Minibinder substitutions against an EcoEI R protein C-terminal domain-containing protein

The target is an EcoEI R protein C-terminal domain-containing protein from a Saprospiraceae bacterium, possibly a single domain of it. Its site consists mainly of strands and adjoining loops, with a mix of hydrophobic and charged side chains.

Target sequence: MLTKLKTIDPSKVRRLEGKILDADNLDGICENCLFDIEYEAGPGLIKKLELKSYSQSTINNILFSTKFKNQFKAYLANANNMNSFEYIFNSKKVNDLNFIKSKFKELFQQDNYKIYDDINNVNPGLWNSLGINDIGDFAFMVDNLDQNLYKFIDILN

Starting design, an 84-residue minibinder: SSTEENIEFYENVLKRIAKGFEKHGYKPLAIDVAPLANLSDEEIEEIYKKAEEDVKSGKAKKVMIVSVYDEEEGESYLLELVLK

Folding the sequences together gives this model.
Amino acid sequence: MLTKLKTIDPSKVRRLEGKILDADNLDGICENCLFDIEYEAGPGLIKKLELKSYSQSTINNILFSTKFKNQFKAYLANANNMNSFEYIFNSKKVNDLNFIKSKFKELFQQDNYKIYDDINNVNPGLWNSLGINDIGDFAFMVDNLDQNLYKFIDILN
Amino acid sequence: SSTEENIEFYENVLKRIAKGFEKHGYKPLAIDVAPLANLSDEEIEEIYKKAEEDVKSGKAKKVMIVSVYDEEEGESYLLELVLK
């Protein structure tokens, strides 16, 4: 049963509010939107944005959140390449790109890089787009903060 | 305040998205961000209704309406981008 926005679980609100209204989709409720914003950046090019207005303290704690980790894996599982999505951080709350990258590095390293296998099982095309052929290639790129692997991180004023 | 910082941040994200749409022939008409706590259920319903009417009438070609939850503040924000 649909509940009013002020009383709805915020995660449910995102799904119910993920609307893009145009001449081709006037009733466009995105029932499967797992992401904050999804828009067509060009013909057939969908870009997904995750907006994180987080302080440094919150970012430090985020690795304890199953919700954050599952959402991050959903972005990876649905990406054709690392240009398909971005995590956008608020420069007024954290303005240290290397710090943010180090936290995503920790996430990639969890459980001996298990996320490589998790994504490879459902979306090997992402790893292929990066030239990653095995977990050793992945670990090397993770540990060295490869520019193409980490390009999904942005800080915005 | 953190709320004002969040509003500015979300407005800047919408401005960046709007710049992308401009490259594809759209013209941004409006960018609006508000905490959901400041909106009644009726006001939210009117926002969606107006967006639908604007697209049907041709006043807008596309309207993006999204809700974003800020886990740090425990607040949700309604983001609206109107394109002609």

Initially, the binder's first helix lies across target I37, Y39, L49, L51, I88 and L156, while its second strand pairs with the target backbone at K19 and L21. All structures and binding outcomes here are computed, and none has been measured. Each mutant is made from and compared with the working design, the best one so far.

Per the model, L36F/L39M probably leaves recognition of the target intact. Neither binder loop leucine has a lasting target contact. F36 only grazes target R15 and M39 finds no partner, so little is added, although the binder shifts. The pair is not kept.

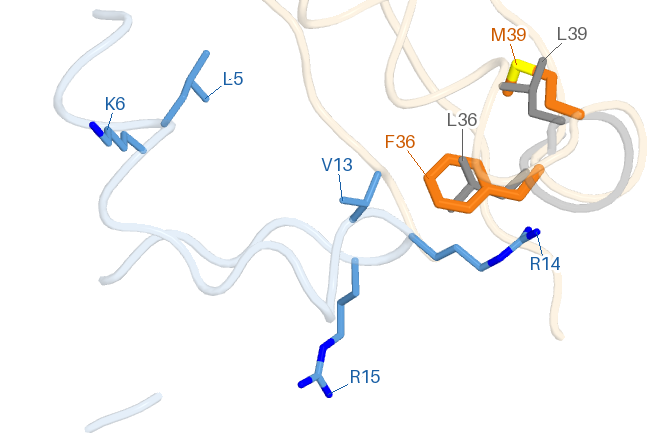
L36F/L39M with target L5, K6, V13, R14 and R15, showing old side chains in gray, new ones in orange and target residues in blue. These views use one predicted model apiece and draw its polar contacts as dashes; the discussion ignores those that don't recur across predictions.

Set against the working design, V63Q has superior predicted binding and is kept. In the binder's second strand, V63 makes a backbone hydrogen bond to target L21, whereas Q63 merely brushes target R14. The binder repositions, and its H24 meets target P43. The local contacts do not explain the gain, which may come from the new placement.

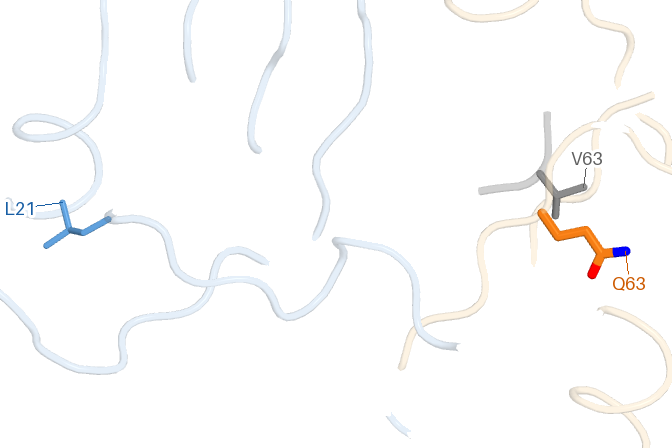
V63Q with target L21.

Owing to E71Y/E72Y, the modelled complex weakens greatly, and the mutant is dropped. Binder E71 hydrogen-bonds to target Y54, while E72 hydrogen-bonds to target S55 and T58 and forms a salt bridge with K93. The tyrosines lose this network, with Y71 skimming target K67 and Y72 resting against T58. This polar patch appears to suit compact carboxylates better than bulky neutral rings.

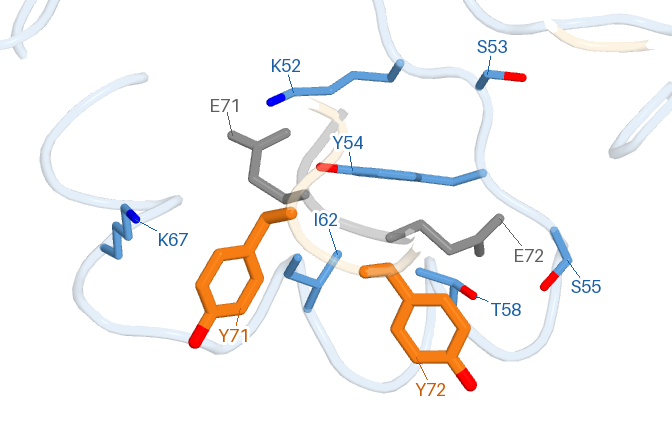
E71Y/E72Y with target Y54, S55, T58 and K67.

The takeaway for I17W/G20R is that predicted binding deteriorates sharply. Binder I17, in the first helix, sits among target I37, Y39 and L49, while G20 has no regular partner. The mutant cannot be placed reliably and is discarded. Tryptophan may overfill the hydrophobic patch, but the arginine could also be responsible.

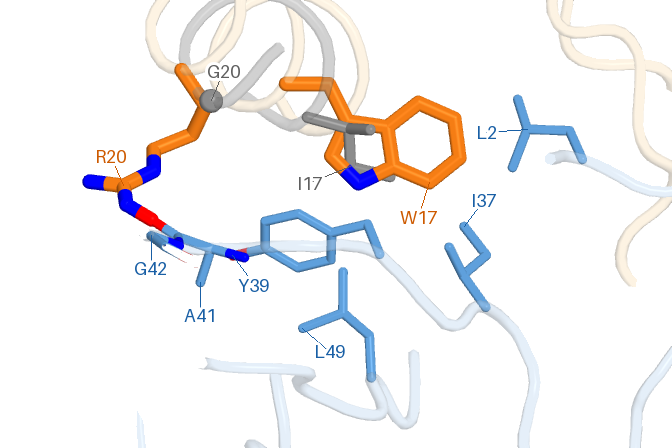
I17W/G20R with target I37, Y39, A41, G42 and L49.

Swapped into the working design, H24R/G74S boosts predicted binding, and both are carried forward. In the first helix, binder H24 lies against target P43. After a shift in placement, the longer R24 hydrogen-bonds to the backbone of target E40 and contacts G42. Binder position 74, in the third strand, has no persistent contact either way. Arginine is the likelier contributor, though this mutant does not separate the two.

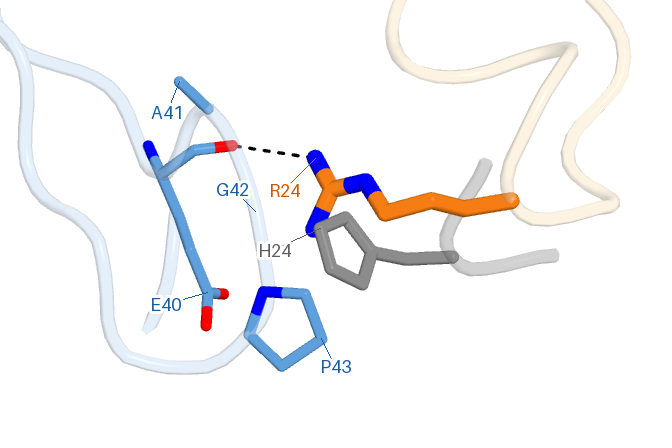
H24R with target E40, A41, G42 and P43.

According to the model, F21E probably preserves recognition of the target. The first helix loses the contact between its F21 ring and target Y39, and in the shifted complex E21 scarcely reaches target E40. The aromatic contact seems dispensable, but with no gain, F21 stays.

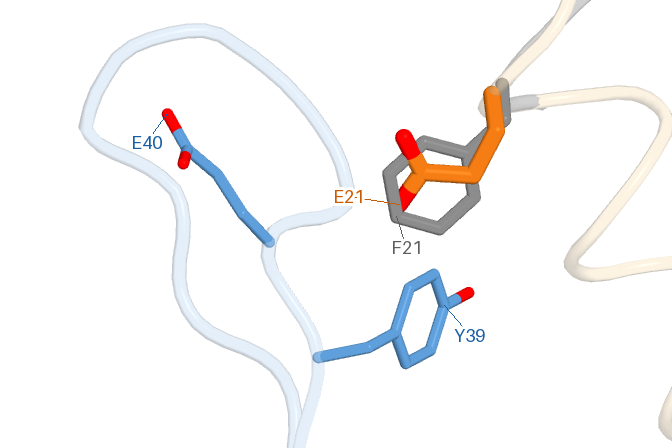
F21E with target Y39 and E40.

Compared with the working design, M64V/E72R is computed to bind less well and is set aside. Binder M64, in the second strand, reaches target I37, which the shorter valine does not. R72 keeps contact with target Y54 and a hydrogen bond to T58, but loses glutamate's bonds to S55 and its salt bridge with K93. Lost packing, charge reversal or both could account for the decline.

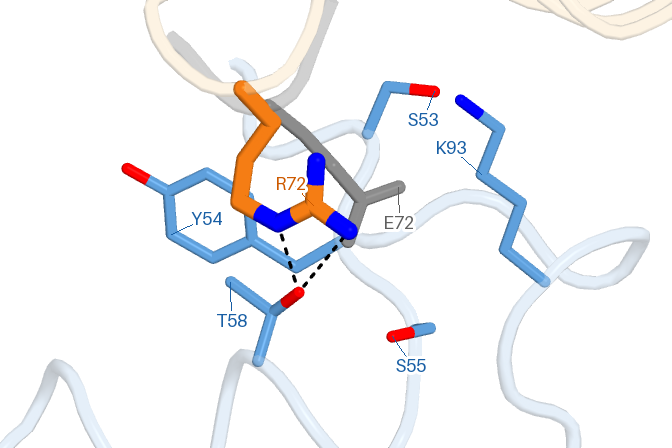
E72R with target Y54, S55, T58 and K93.

With the reversion Q63V, the predicted complex weakens greatly, so glutamine stays. Binder Q63 now lies against target I8. Valine restores the backbone hydrogen bond to target L21, but the binder moves and its R24 loses the bond to target E40. Beta-branched valine favors extended strands and may encourage a pairing that suits the rest of the interface poorly.

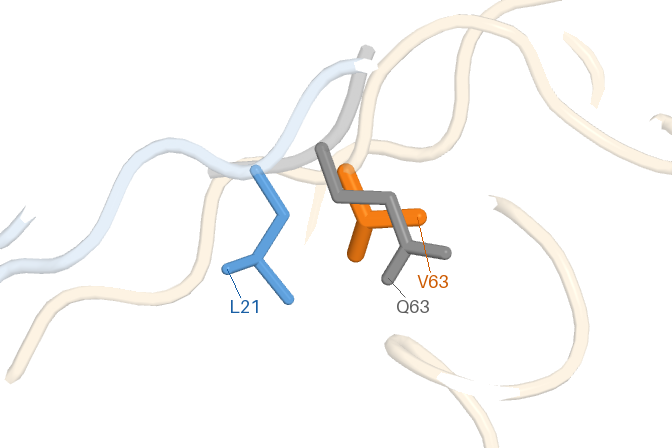
Q63V with target L21, the old binder superimposed on the new pose.

For F9L/R16K, the upshot is that predicted binding deteriorates severely, and the pair is dropped. In the first helix, binder F9 nestles among target L51, S53, I88, F89 and N90, and R16 forms salt bridges with target E86 and D154. The mutant has no dependable placement. Leucine may underfill the ring's space, and lysine may span the acids less well, but the effects cannot be separated here.

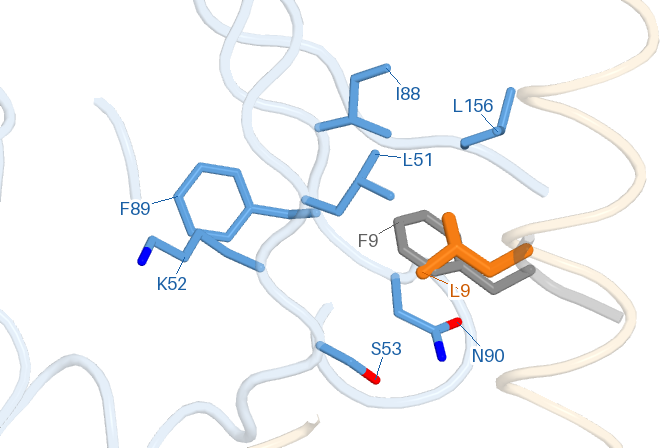
F9L with target L51, S53, I88, F89, N90 and L156.

Introduced into the working design, R24H/Q63V greatly impairs modelled binding and is rejected. Binder H24 trades arginine's bond to the target E40 backbone for one to A41, and touches G42 and P43. V63 loses glutamine's contact with target I8, and binder V68 leaves target D36 as the chain shifts. Since Q63V alone is very costly, histidine's share is unclear.

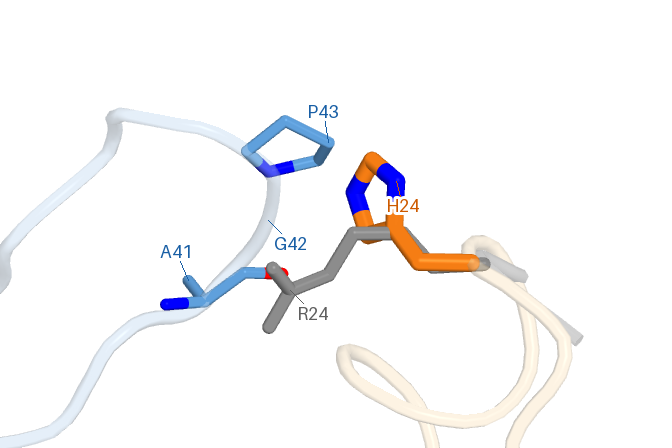
R24H with target A41, G42 and P43, the old binder superimposed on the new pose.

The model suggests that L39I/Q63M probably leaves recognition unchanged, and the pair is not adopted. Binder position 39 remains without a partner, and M63 gives up the contact with target I8 as the binder moves. Neither that contact nor glutamine's amide seems essential, so what matters may be a longer, flexible side chain in place of valine.

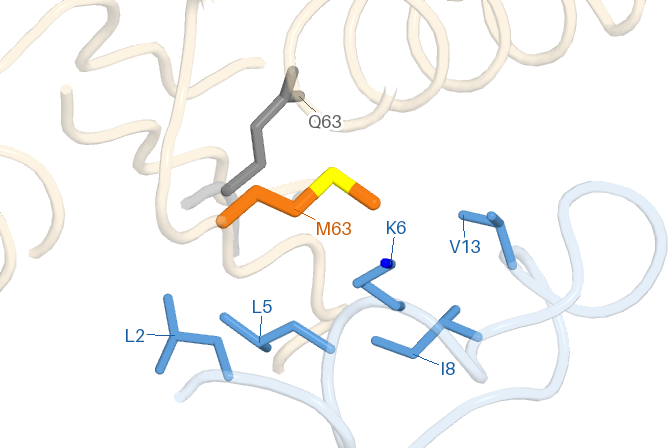
Q63M with target L2, L5, K6, I8 and V13.

Against the working design, D41E/M64V shows inferior predicted binding and is dropped. In the second helix, binder D41 hardly meets target L2, whereas E41 forms a salt bridge with K12. Binder L36 also gains target I8 in the shifted complex, but V64 retains only a trace of methionine's contact with target I37. Both mutants containing M64V fare worse, which suggests that methionine's reach matters, though neither isolates it.

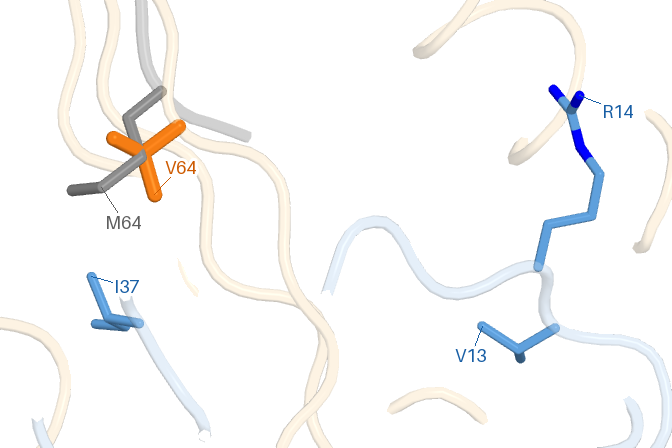
M64V with target V13, R14 and I37.

With E5F/R16N, the complex is predicted to stay about as stable as before, and the working design stands. Binder F5, in the first helix, lies against target K92 as E5 does, and adds a hydrogen bond from its backbone to target N90 as the binder shifts. N16 loses arginine's salt bridges with target E86 and D154 and only grazes L156. Either those bridges are dispensable or F5 compensates, which casts somewhat more suspicion on F9L in the earlier pair.

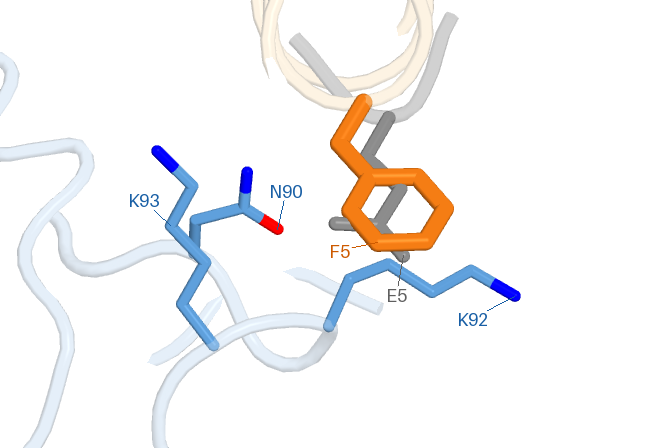
E5F with target N90, K92 and K93.

The takeaway for R24K is that expected binding deteriorates, so arginine stays. Binder K24 forms a salt bridge with target E40, replacing arginine's hydrogen bond to that backbone and its contact with G42. The binder shifts, and its V66 meets target E17. Since both side chains are positive, arginine's broad, hydrogen-bonding guanidinium group probably offers something beyond charge.

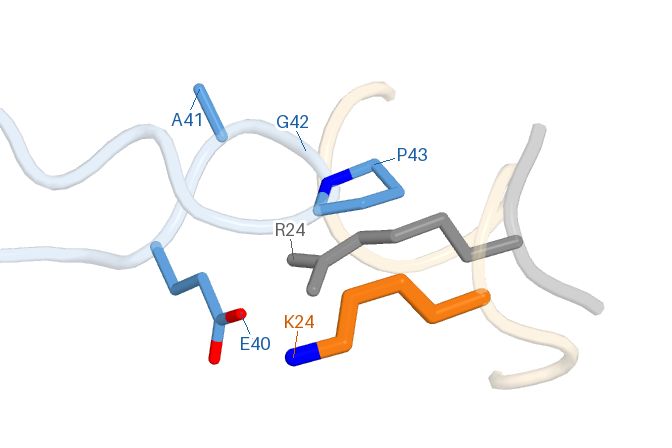
R24K with target E40, A41, G42 and P43.

Added to the working design, E5D/G20T boosts predicted binding, and both are kept. Binder D5 retains glutamate's contact with target K92 and adds a salt bridge to it, perhaps because the shorter side chain positions its charge better. T20 lightly touches target Y39 and A41, where glycine has no lasting contact, and may also steady the first helix. Binder E71 additionally settles against target Y54. Neither substitution can be credited alone.

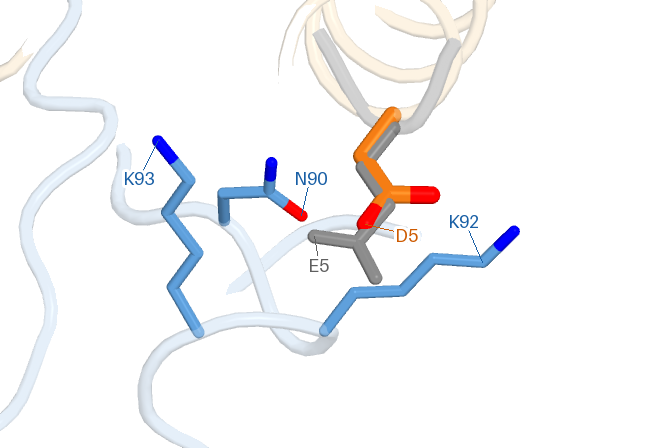
E5D with target N90, K92 and K93.

The best design overall carries E5D/G20T/H24R/V63Q/G74S. Its predicted binding is far better than that of the starting design, and its interface is modelled with confidence.

Final sequence: SSTEDNIEFYENVLKRIAKTFEKRGYKPLAIDVAPLANLSDEEIEEIYKKAEEDVKSGKAKKQMIVSVYDEEESESYLLELVLK

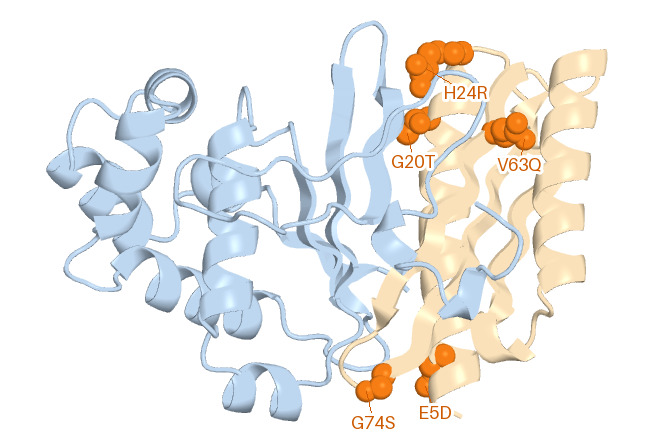
The whole final complex, with the target in pale blue, the binder in pale orange and side chains that differ from the start as orange spheres.

The predictions favor a binder whose first helix lays hydrophobic F9, Y10, V13 and I17 over the target strands, with M64 reaching target I37 and V68 meeting L51. Around this core they favor acids: D5 and E8 beside target K92, and E71 and E72 at the patch formed by target K52, Y54, S55, T58 and K93. Binder position 24 does best with arginine against the target E40 backbone, and position 63 with glutamine or, apparently, methionine. Threonine is accommodated at binder position 20, while 21, 36 and 39 appear tolerant.

The clearest things to avoid in the binder are valine at 63, lysine at 24 and tyrosines replacing both loop glutamates. On the evidence of paired substitutions only, the predictions also caution against shrinking F9 or M64, reversing the charge at 72, and putting large side chains at 17 and 20 together.